The target was a STAS/SEC14 domain-containing protein from Microbulbifer. Its binding site comprised a largely hydrophobic helix, with the neighbouring strand and loops and several arginines along one edge.

Target sequence: MARNFQIRYLTAGRIVRLHFIGKAGLAERIQAAEQVAAKFGHLRELRLLVDTRFVETSLTPAEQRQFADFVRRHALLRRAKTAVLCNPGITPVALIAQRLAKRGNNTRIFLVESAALQWLRSRRLPAQ

Starting design, a 74-residue helical minibinder: DEELDNFFDSLGKKLDDDDDKKEFEKVRKKMIKLFEKFGKKMASATSKKEYQRYREEFEAEFEIYSEELEKLFQ

Backbone model:
């Protein structure tokens, strides 16, 4: 049976890996996020590695807002430390803007898995 | 890249202190050079190992410069 995503727990670093493969639209991304919350909501610090390097589906701007609203309203997911693995198609402005965004301190975009894992293992809550 | 230059111009206007503006311009130049170098390397890459190596080189430098920018606007 084909799946649009896979969820694995990496005991080293206590990281949940969410790997999107193929077509993963808004509904599939919400479903994946809900499964992460259901399976790992007991963790005090939810740390997510979201690998989108093989996903074929882009969300529209409206869908991106809907997903952001979903995450913001979710008691567990809104506090999750999230590293997103992307392909090089992201623009330089988007990379820099994301790093400077105050609301994005819990989420960072990476091109390299090892850097993403290193950042996730850091216990640095934003000092302010 | 005109979009990136416009973005940096907009950021620089938020700084009041001359020393901060000087530091910002240094980081801006490093960032622009980094993206140019990364683009050239990725265009020339012919193997998985080259792709991975160039991504690792980019990420390491990008983290350094990103932290420098964050300090100026925190």
């Amino acid at each position: 049976m084909a799946r649009n995503f896979q969820i694995r727990y990496l005991t080293a670093g206590r990281i949940v890996r969410l790997h999107f493969i193929g077509k993963a639209g808004l509904a599939e991304r919400i479903q994946a996020a809900e499964q992460v919350a259901a399976k790992f909501g007991h963790l005090r610090e939810l740390r997510l590695l979201v690998d989108t390097r093989f996903v074929e589906t882009s969300l529209t701007p409206a869908e991106q807002r809907q997903f952001a609203d979903f995450v913001r309203r979710h008691a567990l997911l809104r506090r999750a430390k999230t590293a997103v693995l992307c392909n090089p198609g992201i623009t330089p402005v988007a990379l820099i803007a994301q790093r400077l965004a105050k609301r994005g301190n819990n989420t960072r975009i990476f091109l390299v898995e090892s850097a993403a894992l290193q950042w996730l293992r850091s216990r640095r809550l934003p000092a302010q | 890249d005109e979009e990136l230059d416009n973005f940096f111009d907009s950021l620089g206007k938020k700084l009041d202190d001359d020393d901060d503006k000087k530091e910002f311009e240094k980081v801006r130049k490093k960032m622009i050079k980094l993206f140019e170098k990364f683009g050239k390397k990725m265009a020339s890459a012919t193997s998985k190992k080259e792709y991975q190596r160039y991504r690792e080189e980019f990420e390491a430098e990008f983290e350094i410069y990103s932290e420098e920018l964050e300090k100026l606007f925190q």

All structures and binding outcomes here were computed, with no experimental affinity measurements behind them. Substitutions refer to the binder, and each variant was made from and compared with the working design, the best up to that round.

## Round 1: F38L

F38L made for a binder of about the same predicted strength and was not kept. In helix 2, F38 had rested against target L111, which the smaller leucine only grazed. That contact appeared to contribute little.

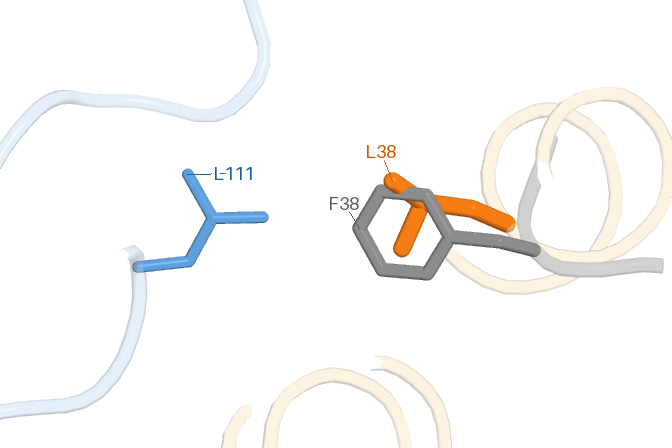
F38L beside target L111, with the old side chain in gray, the new one in orange and target residues in blue. Throughout, dashed lines are the polar contacts of just the one model drawn; the text goes by what most predictions agree on, which may be fewer bonds.

## Round 2: F7Y

Introducing F7Y left predicted binding essentially intact, and the working design stood. Tyrosine in helix 1 covered target V93, I96 and A97 as phenylalanine had, suggesting that the shared ring mattered more than the hydroxyl. Elsewhere, binder R55 lost its hydrogen bond to the target L111 backbone.

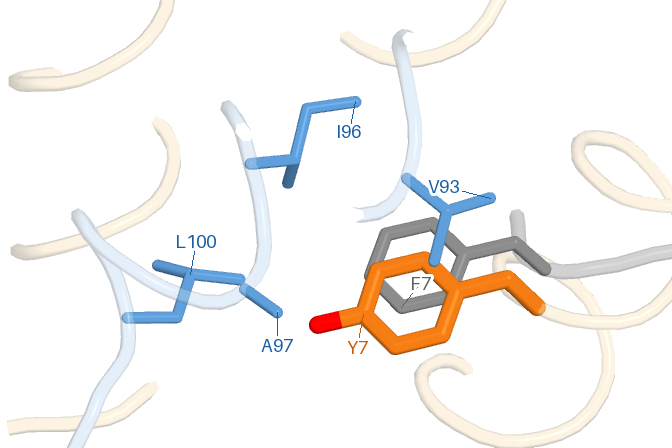
F7Y with target V93, I96, A97 and L100.

## Round 3: E59W+Q74S

With E59W+Q74S, the design became a far tighter predicted binder and was adopted as the working design. In helix 3, E59 had formed a salt bridge with target R99, hydrogen-bonded to the L111 backbone and touched F110 and A115. Tryptophan exchanged the polar bonds for broad contact with target L95, R99, F110, L111 and V112. Binder L4 also reached target V93, while R55 lost its backbone hydrogen bond.

At the C-terminus, serine gave up a faint contact with target Q128. Burial of the large indole ring was the likelier source of the gain, although neither substitution was tested alone.

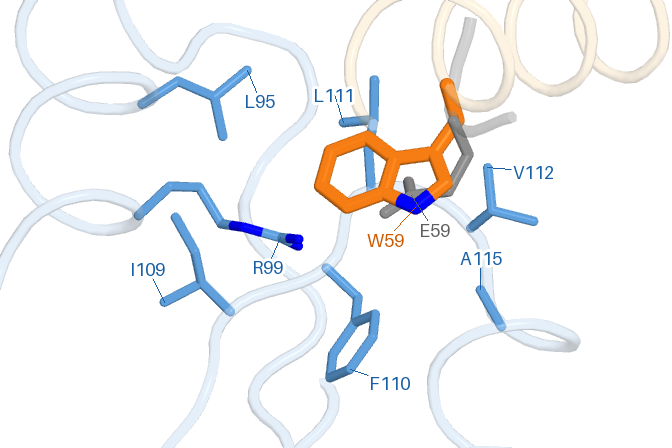
E59W with target L95, R99, I109, F110, L111, V112 and A115.

## Round 4: W59V

W59V was predicted to be strongly affinity-lowering and was dropped. Of tryptophan's partners, valine retained only target L111, probably because it was too short to span the patch. Binder E63 lost its salt bridge to target R108. Binder Y51 gained a hydrogen bond to target N87, but binder R55 came against the like-charged target R53.

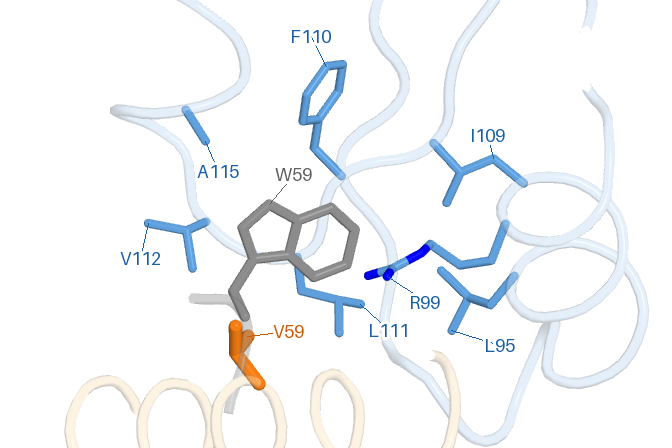
W59V with target L95, R99 and the I109 to V112 stretch.

## Round 5: Q52D

Q52D made for an essentially unchanged binder in the prediction and was set aside. Neither side chain at this helix 3 position made lasting contact with the target, consistent with the lack of effect.

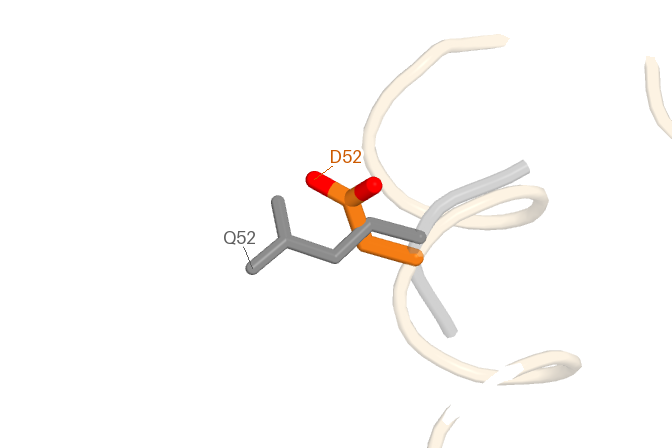
Q52D, with no target residue near enough to be drawn.

## Round 6: E70Y

Introducing E70Y left computed binding about where it was, so E70 stayed. The glutamate, late in helix 3, had only brushed target R99 and L100. Tyrosine settled against L100, but this added hydrophobic contact brought no clear benefit.

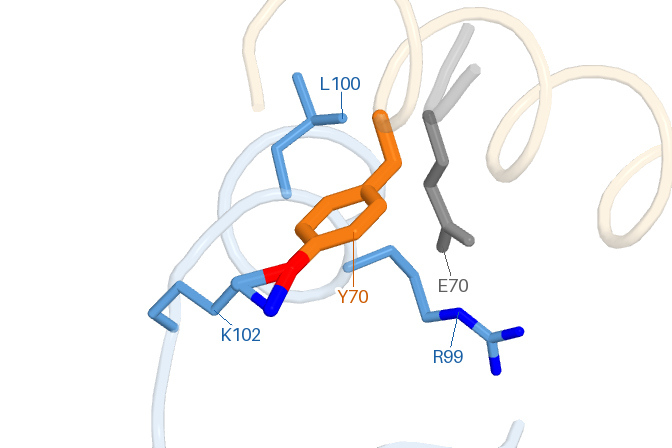
E70Y with target R99, L100 and K102.

## Round 7: W59M+E61L

Once W59M+E61L was introduced, the design became a far weaker predicted binder and was discarded. No reliable complex was obtained, so the new contacts were unknown. W59 had covered the patch around target L111, whereas E61, also in helix 3, had no stable target partner. The loss could not be assigned to either substitution.

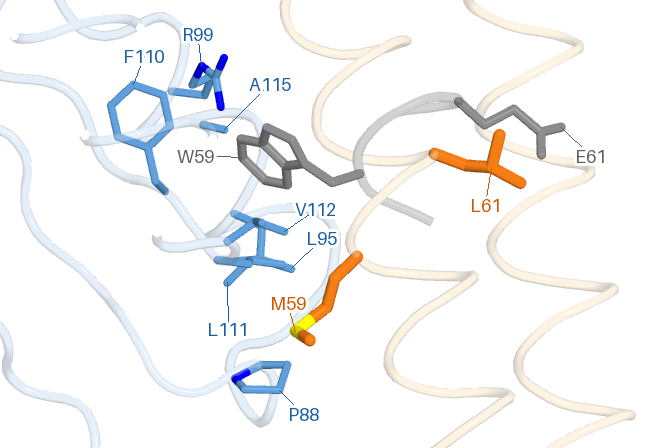
W59M+E61L with target residues including L95, R99, F110 and L111.

## Round 8: E3Y+F7V

E3Y+F7V was predicted to lower affinity sharply and was not retained. In helix 1, E3 had touched target V93, and F7 had covered V93, I96 and A97. The variant could not be placed with confidence. Removing the ring shared by phenylalanine and tyrosine at position 7 was a plausible cause, but a bulky Y3 may also have interfered.

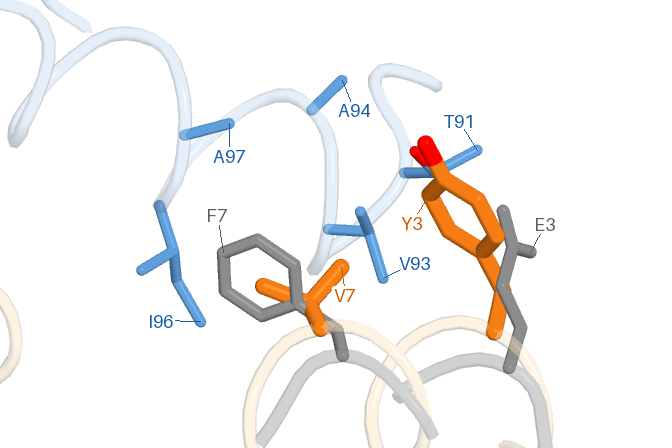
E3Y+F7V laid onto the earlier design's pose, with target T91, V93, A94, I96 and A97.

## Round 9: F58H+F62E

F58H+F62E made for a far worse predicted binder, with no dependable binding mode, and was dropped. In helix 3, F58 had lain against target L95 and L111, and F62 against L95, I96 and R99. Polar or charged groups were probably costly to bury on this mostly nonpolar surface, though their separate effects were unresolved.

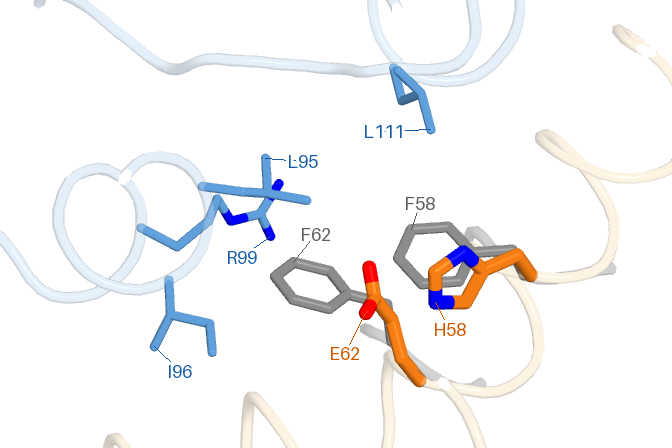
F58H+F62E laid onto the earlier design's pose, with target L95, I96, R99 and L111.

## Round 10: E63Y+L69Y

Introducing E63Y+L69Y greatly lowered predicted binding, and the working design stood. E63 had formed salt bridges with target R99 and R108, while L69, further along helix 3, had only skimmed I96 and L100. No trustworthy pose emerged. Loss of the carboxylate was a likely factor, and crowding by Y69 a possible one.

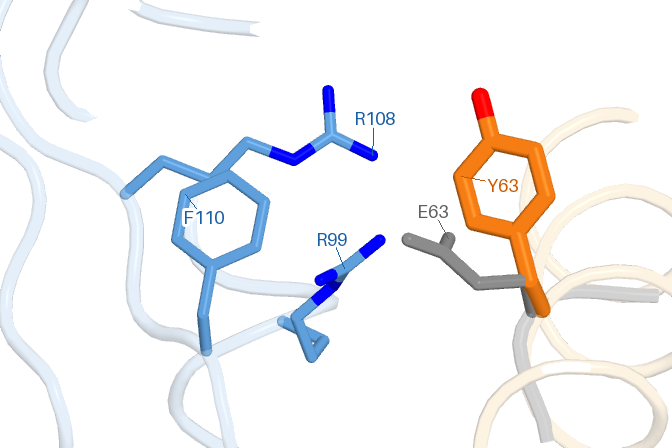
E63Y laid onto the earlier design's pose, with target R99, R108 and F110.

## Round 11: E67D

With E67D, the design became a tighter predicted binder and took over as the working design. E67 in helix 3 had made no consistent target contact, whereas aspartate formed a salt bridge with target R108. Since the charge was unchanged, the shorter side chain presumably positioned it better.

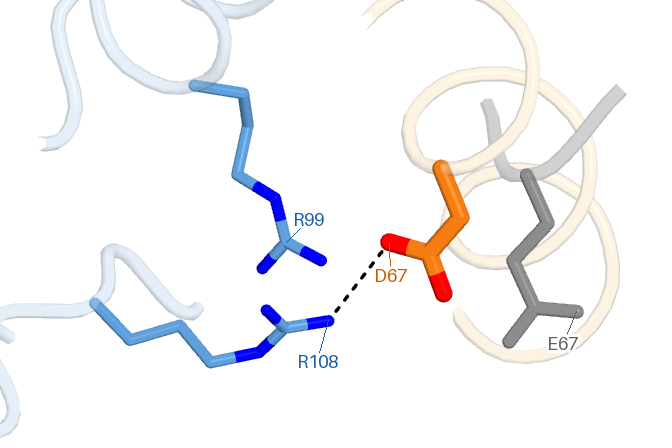
E67D with target R99 and R108.

## Round 12: R55A+S66A

R55A+S66A was predicted to be affinity-lowering and was not kept. In the working design, R55 again hydrogen-bonded to the target L111 backbone, which the alanine side chain could not do; it merely grazed V112. Also in helix 3, A66 lay against target R99 more closely than serine had.

Binder M31 gained contact with target I96, and E70 a salt bridge with R99. These apparently did not offset the losses, which included the W59 contact with R99 and the D67 bridge to R108.

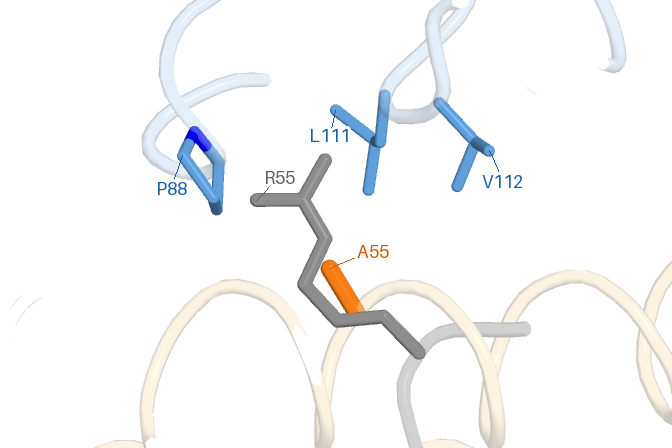
R55A with target P88, L111 and V112.

## Round 13: W59M+S66A

W59M+S66A made for a far worse predicted binder and was discarded. It replaced the broadly contacting tryptophan and a serine that had lightly touched target R99 and L100. As in round 7, no credible complex formed, but M59 again came with a second substitution and could not be blamed alone.

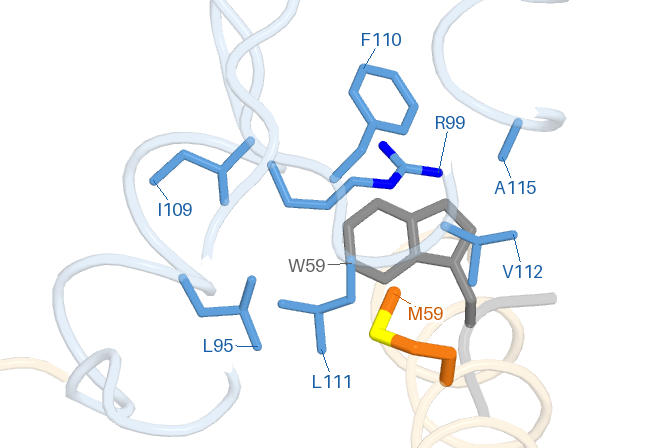
W59M with target L95, R99, I109, F110, L111, V112 and A115.

## Round 14: M31L+R55A

Introducing M31L+R55A lowered predicted binding, leaving the working design in place. Leucine in helix 2 lost methionine's marginal contact with target I96, and A55 again lacked the hydrogen bond to the target L111 backbone. Two declines sharing R55A suggested that the arginine was useful, without isolating it.

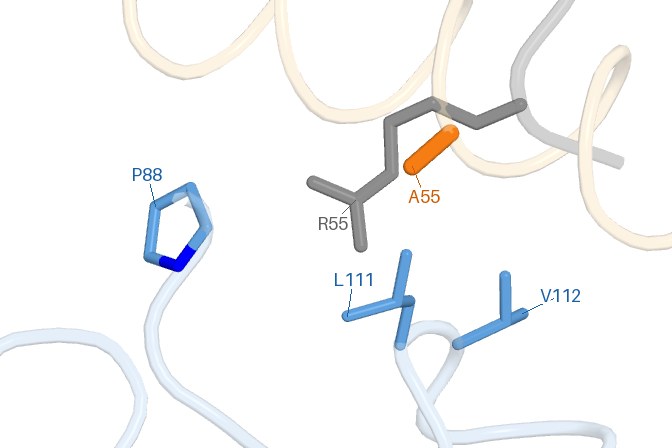
R55A with target P88, L111 and V112.

## Round 15: E63R

Once E63R was introduced, the design became a far weaker predicted binder and was dropped. It yielded no convincing pose. The substitution removed salt bridges to target R99 and R108 and put a positive charge in their place, so repulsion was likely. With round 10, this pointed to a need for an acid at position 63.

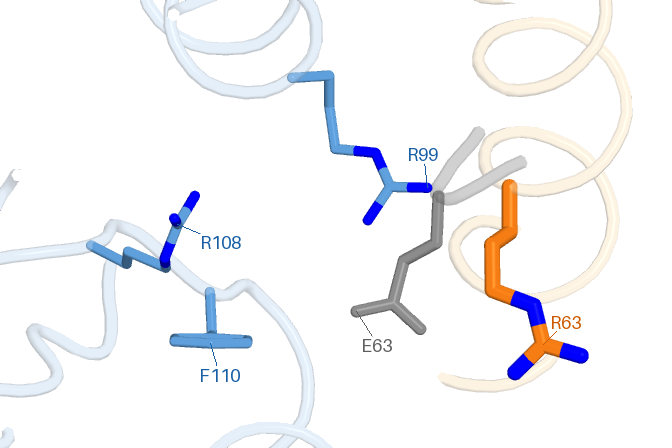
E63R with target R99, R108 and F110.

## Round 16: Q52D+W59M

Q52D+W59M was predicted to be affinity-enhancing and became the working design. Position 52, previously without a partner, now met target V112, and methionine traded tryptophan's broad footprint for target I109 and L111. Binder R55 gained contact with target P88 and L111, and E56 with V112. Binder L11 left target L100, and D67 lost its bridge to R108.

Q52D alone had been neutral, and W59M had fared badly in other pairs. The benefit therefore seemed to depend on context, perhaps because flexible methionine let the early part of helix 3 settle closer.

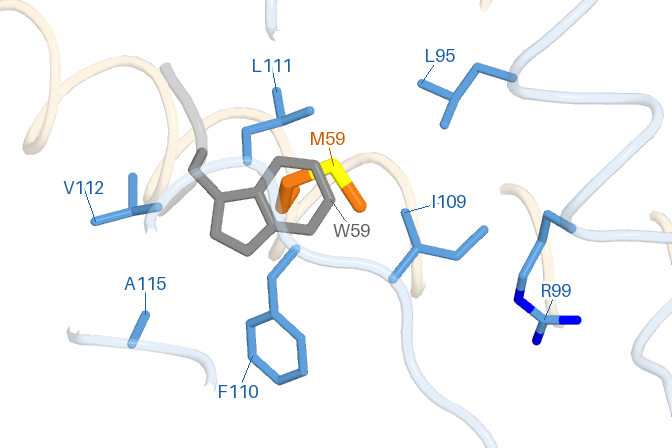
W59M with target residues including L95, R99, I109, L111 and V112.

## Round 17: E56D

E56D made for a far worse predicted binder and was not adopted. E56 in helix 3 had lain against target V112 and A115, whereas aspartate scarcely reached V112, and binder D52 lost that residue too. With charge preserved, side-chain length appeared to be what mattered.

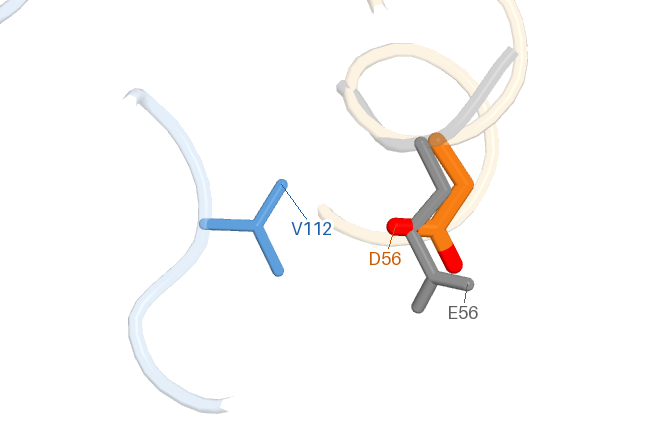
E56D beside target V112, with the old binder laid onto the new pose.

## Round 18: T46S+E61L

Introducing T46S+E61L greatly lowered predicted binding, and the working design stood. Neither loop position 46 nor helix 3 position 61 engaged the target before or after, so direct contacts did not explain the result. The binder seemed to shift: D52 and E56 left target V112 and R55 left P88, while F35 and M42 reached P88 and L11 regained L100.

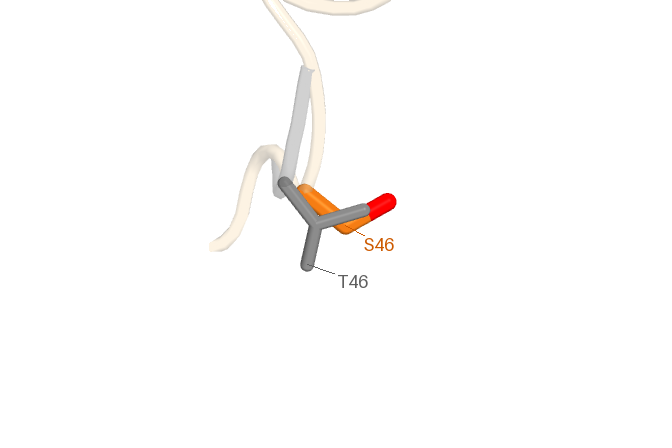
T46S, with the old binder laid onto the new pose and no target residue near enough to be drawn.

## Final design

The best design came from round 16 and differed from the start by Q52D+E59M+E67D+Q74S. Its interface was modelled with confidence, and it was predicted to bind far better than the starting design.

Final sequence: DEELDNFFDSLGKKLDDDDDKKEFEKVRKKMIKLFEKFGKKMASATSKKEYDRYREEFMAEFEIYSDELEKLFS

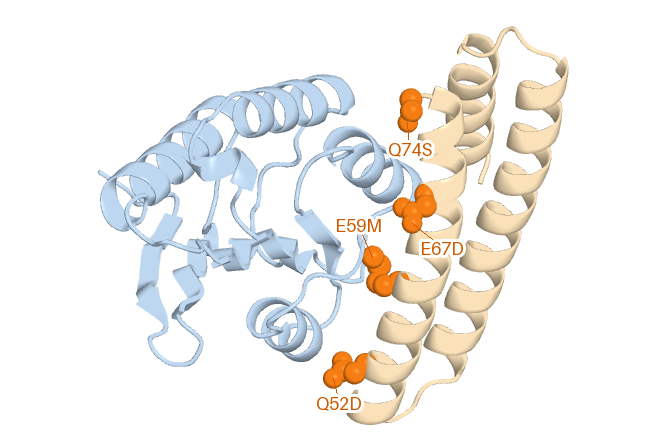
The final complex, with the target in pale blue, the binder in pale orange and side chains differing from the start as orange spheres.

The predictions favored an aromatic core on the target's hydrophobic helix. Binder F7, F8, F35, F58 and F62 together covered target P92, V93, L95, I96 and A97, with tyrosine tolerated at position 7. Near target L111, position 59 favored a large or long nonpolar side chain: tryptophan, or methionine when paired with D52. Long side chains at binder R55 and E56 completed the contact around target P88, L111, V112 and A115.

Along the basic edge, the predictions favored acids, notably E63 and D67, which joined E70 in salt bridges to target R99 in the final model. They disfavored a positive charge at 63, shorter side chains at 56 or valine at 59. Paired substitutions also cautioned against small or polar replacements in the aromatic core, alanine at 55 and leucine at 61, even though that last position made no steady target contact.